# Side-chain chemistry of a minibinder for a group II intron maturase domain

A helical surface that mixes aliphatic and aromatic side chains with charged ones poses a chemical problem: a binder must cover the oily parts without stripping water from polar groups and leaving them unpaired. Our target, a bacterial group II intron maturase-specific domain-containing protein, has such a surface.

Target sequence: MTRRATIVKETEGVVKSLNSRLRGWADYFSLGPVSKAYRGIDAHTRHRLRQWSCGKHKIQGQGRKRFTDEYLYGELGLLRLEKLTADLPWARA

Starting binder, 88 residues: SLSKEERLLIRIYALAYAALEFAKDYATSGGKKHRRMGRKMLKLIIELLAKIDPELGKKLKEILDKNEFDSKKEAKKVFDEIFKVMDQ

In silico complex, binder last:
């Protein structure tokens, strides 16, 4: 399907744009106690992603066994803001 | 096992949720300057999402356009509504 191939390319472009923007915002716009705030954001993001993924794949519960942290951050490439605070603006992206 | 398209969609939603959470925390962590920047972050996130899901983008933009983030409470309400739509 030509439409499907176009959607995949657009999705890849959006992934790059969101990742770049989020990384730049984290580097430039530090929140208060940065590590605590970023841990909270990461936790909410994992929770929402697991809920969305479970609904999509009809998996009961919280989905922690299927959608482990290693899967989310490793396989899916979810950005982890807590790790970015260790690479504050003086470090390369 | 997930298809390449499914993996990309999960990844885009993951990044969008992270970006939205960041924008919410930023918009609600300070005064008017923070609210204005958080609103700009939200606008950009919506524009990017509209490229892959125009109907979602339209719904989210309608929510954004009704609110200027005149208070922390209003900014929080907007993000809560955004998340509610995203979670569908």
């Amino acid at each position: 399907m030509t439409r499907r191939a176009t959607i995949v390319k657009e999705t890849e472009g959006v992934v790059k744009s969101l990742n770049s923007r989020l990384r730049g915002w984290a580097d430039y716009f530090s929140l208060g106690p940065v590590s605590k705030a970023y841990r909270g954001i990461d936790a909410h993001t994992r929770h929402r992603l697991r809920q969305w993924s479970c609904g999509k794949h009809k998996i009961q519960g919280q989905g922690r066994k299927r959608f482990t942290d290693e899967y989310l951050y490793g396989e899916l490439g979810l950005l982890r803001l807590e790790k970015l605070t260790a690479d504050l603006p003086w470090a390369r992206a | 096992s997930l298809s390449k398209e499914e993996r990309l969609l999960i990844r885009i939603y993951a990044l969008a949720y992270a970006a939205l959470e960041f924008a919410k925390d930023y918009a609600t962590s300070g005064g008017k300057k923070h609210r204005r920047m958080g609103r700009k972050m939200l606008k950009l996130i919506i524009e990017l999402l509209a490229k892959i899901d125009p109907e979602l983008g339209k719904k989210l933009k309608e929510i954004l356009d009704k609110n200027e983030f005149d208070s922390k409470k209003e900014a929080k309400k907007v993000f809560d509504e955004i998340f509610k739509v995203m979670d569908q």

All structures and outcomes here are computed, not measured. Each step mutates the baseline, meaning the best design so far.

## Step 1: R11A and A14V

R11A with A14V likely makes a looser binder than the baseline. On binder helix 1, R11 lies against target V15 and L76 and hydrogen-bonds to the L76 backbone, while A14 meets target L49 and L78. The variant cannot be placed reliably, so lost contacts and crowding by valine are both possible causes. Neither mutation is kept.

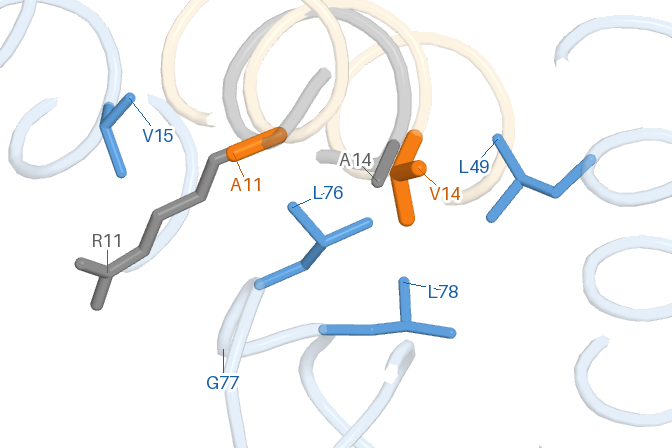
R11A and A14V near target V15, L49, L76 and L78, with old side chains gray, new ones orange and target residues blue. Throughout, dashed lines are the polar contacts of just the one model drawn; the discussion ignores those that don't recur across predictions.

## Step 2: R7F and Y26E

The R7F and Y26E variant underperforms the baseline in predicted binding and is dropped. On helix 1, R7 only grazes target Y71 and L76, whereas Y26 rests on target F29 and L31. A carboxylate plausibly suits that oily patch poorly, but no dependable complex emerges, and either mutation could be responsible.

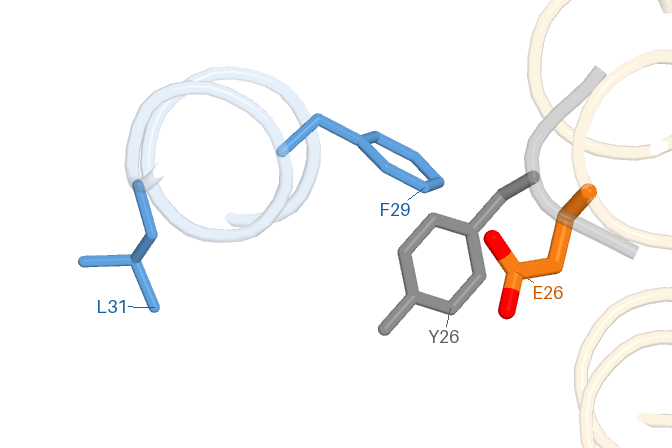
Y26E beside target F29 and L31.

## Step 3: Y17M and M41I

The predicted effect of Y17M with M41I is unfavorable for binding. Binder Y17 lies along target R48, and M41, on helix 2, covers target W25 and F29. Losing a flat ring or a flexible chain might spoil those fits, though the variant's placement is too uncertain to tell. The baseline stands.

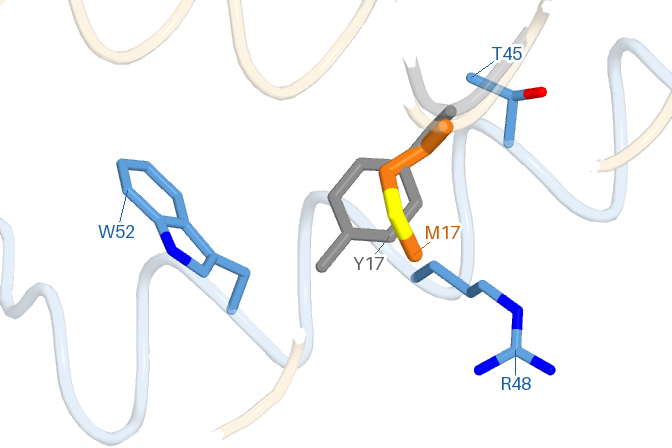
Y17M with target T45, R48 and W52.

## Step 4: I10E

Here we examine I10E, which enhances predicted binding. On helix 1, isoleucine touches target W52 and L76. Glutamate keeps those contacts and adds hydrogen bonds to target H57 and Y71, suggesting that this spot suits a carbon stem with a polar tip. Although binder K4 loses its salt bridge to target E12, I10E enters the baseline.

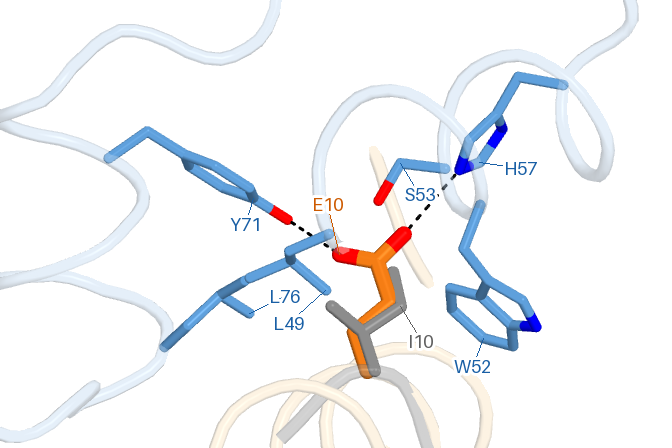
I10E among target W52, H57, Y71 and L76.

## Step 5: R11E and I45Y

My read on R11E with I45Y is a large loss in predicted affinity, and both are discarded. R11E reverses the charge beside target V15 and L76, and glutamate cannot donate arginine's hydrogen bond to the backbone. I45Y enlarges a helix 2 residue that sits against target W25. Either could disrupt the fit, and there is no trustworthy structure to inspect.

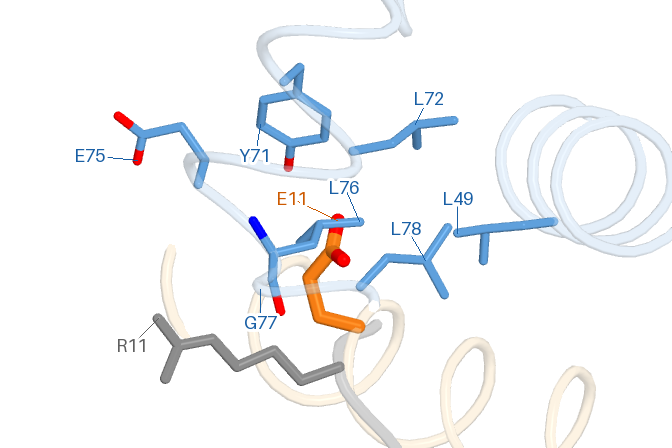
R11E, laid onto the earlier design's pose, near target E75, L76, G77 and L78.

## Step 6: E21M

E21M is predicted to make the binder neither tighter nor looser. On helix 1, E21 hydrogen-bonds to target H44 and forms a salt bridge with target R48. Methionine instead leans on target I41 and H44, and binder K24 no longer sits near the like charge of target R48. These changes may cancel, and E21 stays.

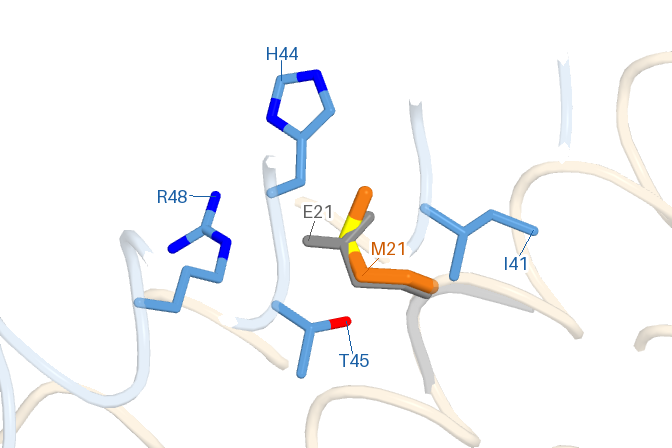
E21M with target I41, H44, T45 and R48.

## Step 7: L15W

The L15W variant's modelled binding parallels the baseline's. In the middle of helix 1, leucine contacts target V15, L18 and N19. Tryptophan also reaches target L22, G77, L78 and L79, while binder E10 trades its hydrogen bond with target H57 for a salt bridge with target R66. The contacts do not explain why broader coverage brings no gain. We retain L15.

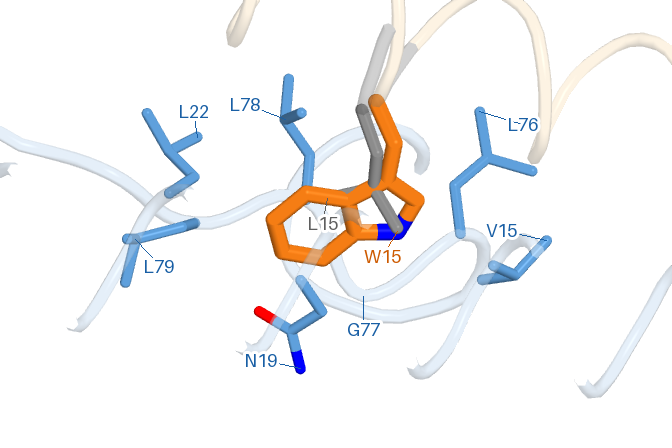
L15W near target V15, N19, L22, L78 and L79.

## Step 8: F22W

The computed effect of F22W is neutral for binding. On helix 1, F22 already nestles among target L22, W25, A26, F29, L31, Y38 and I41. Tryptophan keeps these neighbors and adds target L81. Phenylalanine apparently covers this hydrophobic pocket well enough, and it remains.

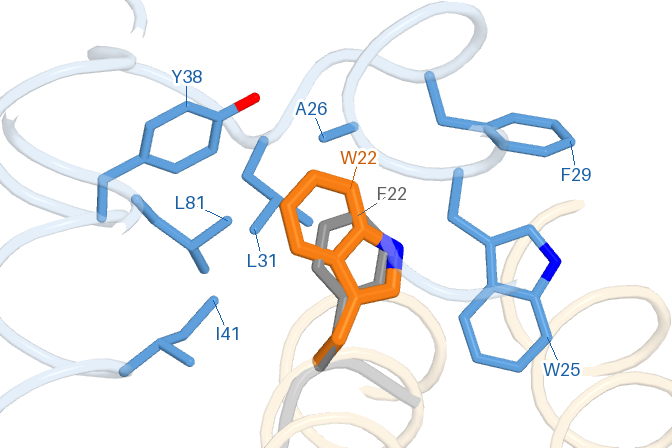
F22W among target W25, F29, Y38, I41 and L81.

## Step 9: R11K

Next we examine R11K, and predicted binding is enhanced. Lysine stays against target L76 but gives up arginine's backbone hydrogen bond and its contact with target V15, while binder K4 regains its salt bridge to target E12. That hydrogen bond thus appears dispensable. A preference for positive charge would fit all the variants at position 11, though local contacts do not explain lysine's advantage. R11K is carried forward.

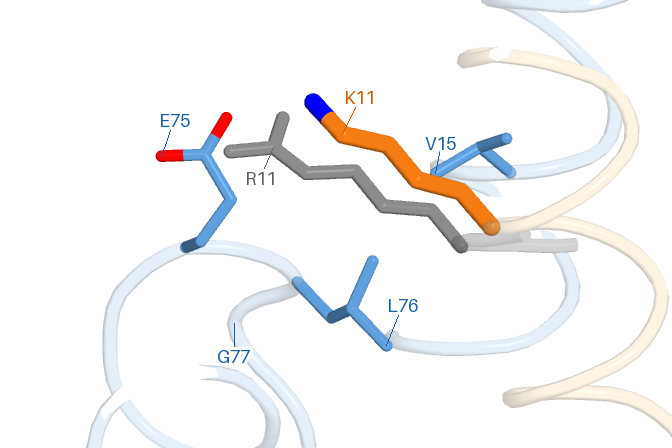
R11K beside target V15, E75, L76 and G77.

## Step 10: Y26V

For Y26V, the prediction reads as a probable gain in affinity. In this baseline, tyrosine touches only target F29, whereas valine meets target F29 and V34. Binder F22 now also reaches target V34, and binder M37 reaches target Y28. A compact hydrophobic group may let this end of the binder settle closer. Y26V joins the baseline.

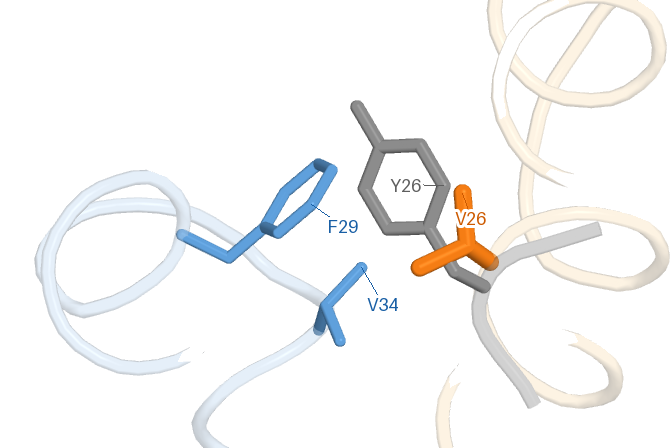
Y26V with target F29 and V34.

## Step 11: A18Q and L44E

A18Q with L44E is expected to make a tighter binder. On helix 1, alanine touches only target T45. Glutamine extends to target L22, L78 and L79 and hydrogen-bonds to the L79 backbone. On helix 2, L44E turns a nonpolar contact with target R21 into a salt bridge. Both offer plausible polar matches, so neither gets sole credit, and both are kept.

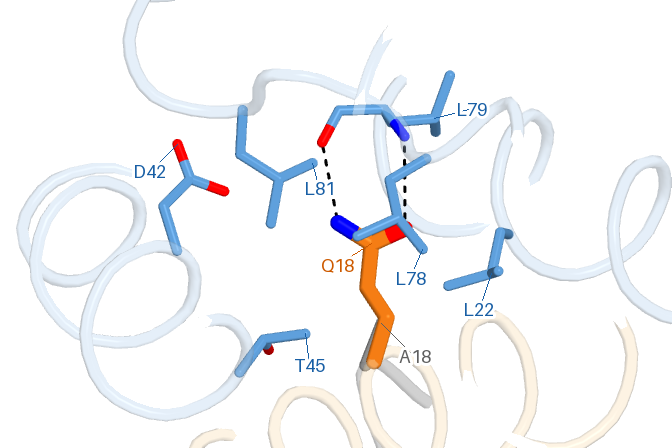
A18Q near target L22, T45, L78 and L79.

## Step 12: E10F

The E10F variant's computed binding underperforms the baseline's. Binder E10 now forms a salt bridge with target R66 and a hydrogen bond with target Y71, while lying against target W52, F67 and L76. Phenylalanine preserves the packing and adds target I59, but forfeits the polar bonds. As with isoleucine, hydrocarbon alone seems to serve less well here, so E10 stays.

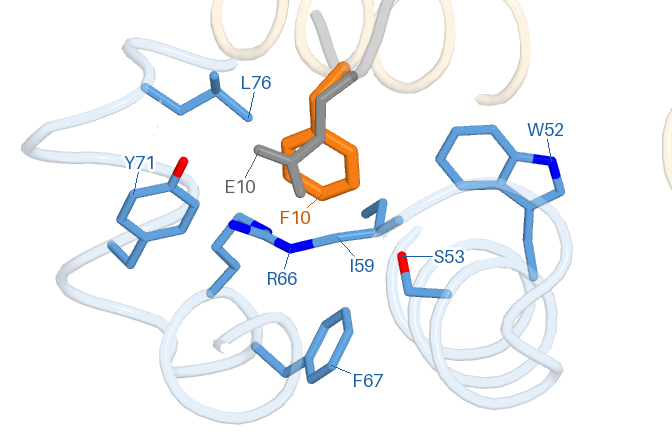
E10F among target W52, I59, R66, F67 and Y71.

## Step 13: A19M

For A19M, the predicted effect on binding is neutral. On helix 1, alanine touches target L22, and methionine adds target L18, R21 and W25. Meanwhile binder L15 loses contact with target V15 and L22, so packing may simply be redistributed. The mutation is not adopted.

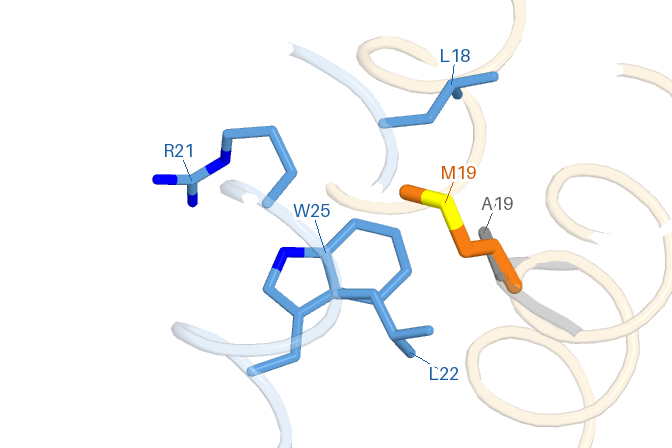
A19M with target L18, R21, L22 and W25.

## Step 14: D25M

Here we consider D25M, which leaves modelled binding essentially unaffected. Near the end of helix 1, aspartate rests on target I41, and methionine also reaches target A37 and Y38. Extra hydrophobic surface seems to earn little at this position, and the baseline is unchanged.

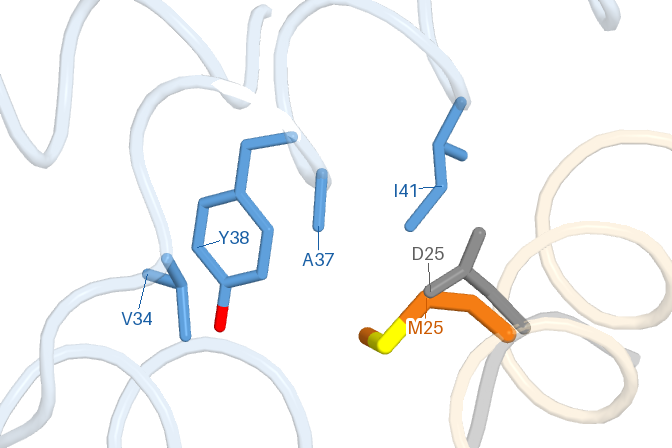
D25M near target V34, A37, Y38 and I41.

## Step 15: E5D and M86Y

I read E5D with M86Y as a probable loss in computed affinity. The shorter acid on helix 1 retains the salt bridge to target R4. On helix 4, methionine only brushes target W52, and tyrosine brushes target W52 and K56. Elsewhere, binder L15 parts from target V15 and binder F22 from target I41, hinting at a shift that we cannot assign to either mutation. Both are dropped.

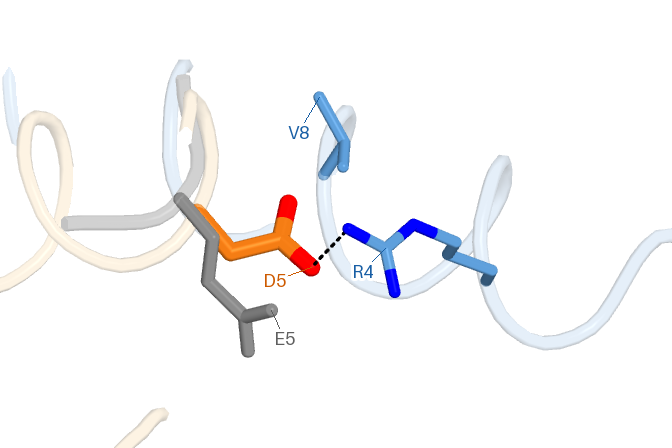
E5D beside target R4 and V8.

## Step 16: I12A and D25S

I12A with D25S is predicted to make the binder tighter. On helix 1, isoleucine presses on target T11, V14 and V15, which alanine merely skims, while serine keeps aspartate's contact with target I41. Binder L9, A19 and K51 gain contacts with target T11, W25 and E10, respectively. Smaller side chains may let the helices seat better, though the mutations' contributions cannot be separated. Both are kept.

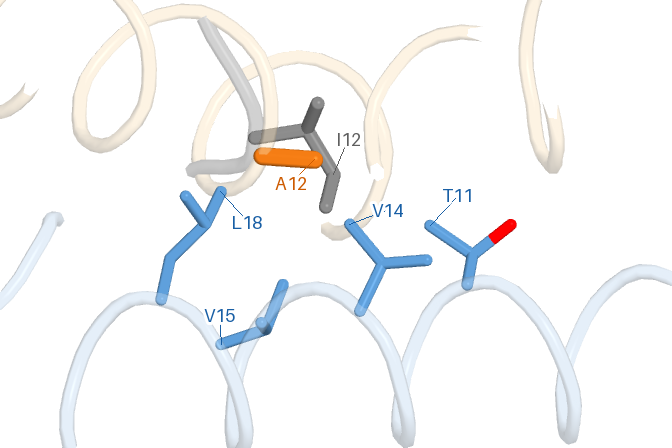
I12A with target T11, V14, V15 and L18.

## The resulting design

The best design carries I10E, R11K, I12A, A18Q, D25S, Y26V and L44E. Its predicted binding is far better than the start's, and its interface is modelled with confidence.

Final sequence: SLSKEERLLEKAYALAYQALEFAKSVATSGGKKHRRMGRKMLKEIIELLAKIDPELGKKLKEILDKNEFDSKKEAKKVFDEIFKVMDQ

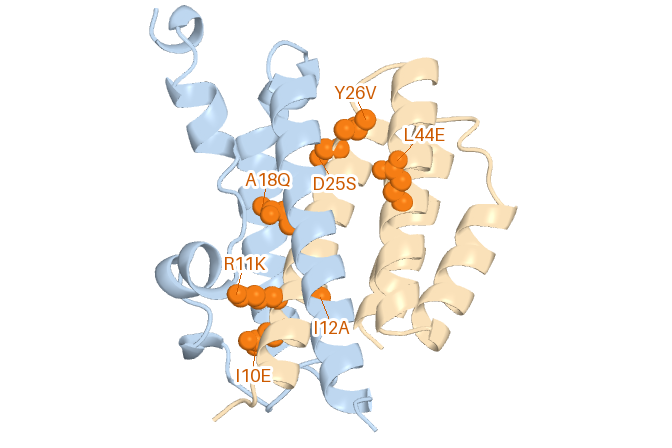
The final complex, with the target pale blue, the binder pale orange and side chains that differ from the start as orange spheres.

## What this target wants

The predictions favor an interface carried by binder helix 1, with L15 and an aromatic residue at 22 on the target's hydrophobic face and a compact valine at 26. Helix 2 supports it through the nonpolar M37, M41, I45 and L48.

Around that core, they favor glutamate at binder position 10, facing target R66 and Y71, and lysine at binder position 11. Glutamine at 18 and glutamate at 44, which meet the target's L79 backbone and R21, are favored as a pair, as are small residues at 12 and 25.

The predictions argue against a purely hydrophobic residue at binder position 10. Less certainly, because the evidence comes from paired mutations, they discourage removing the positive charge at 11 or placing an acid at 26. Extra bulk at 15, 19, 22 or 25 is tolerated, but brings no expected gain in affinity.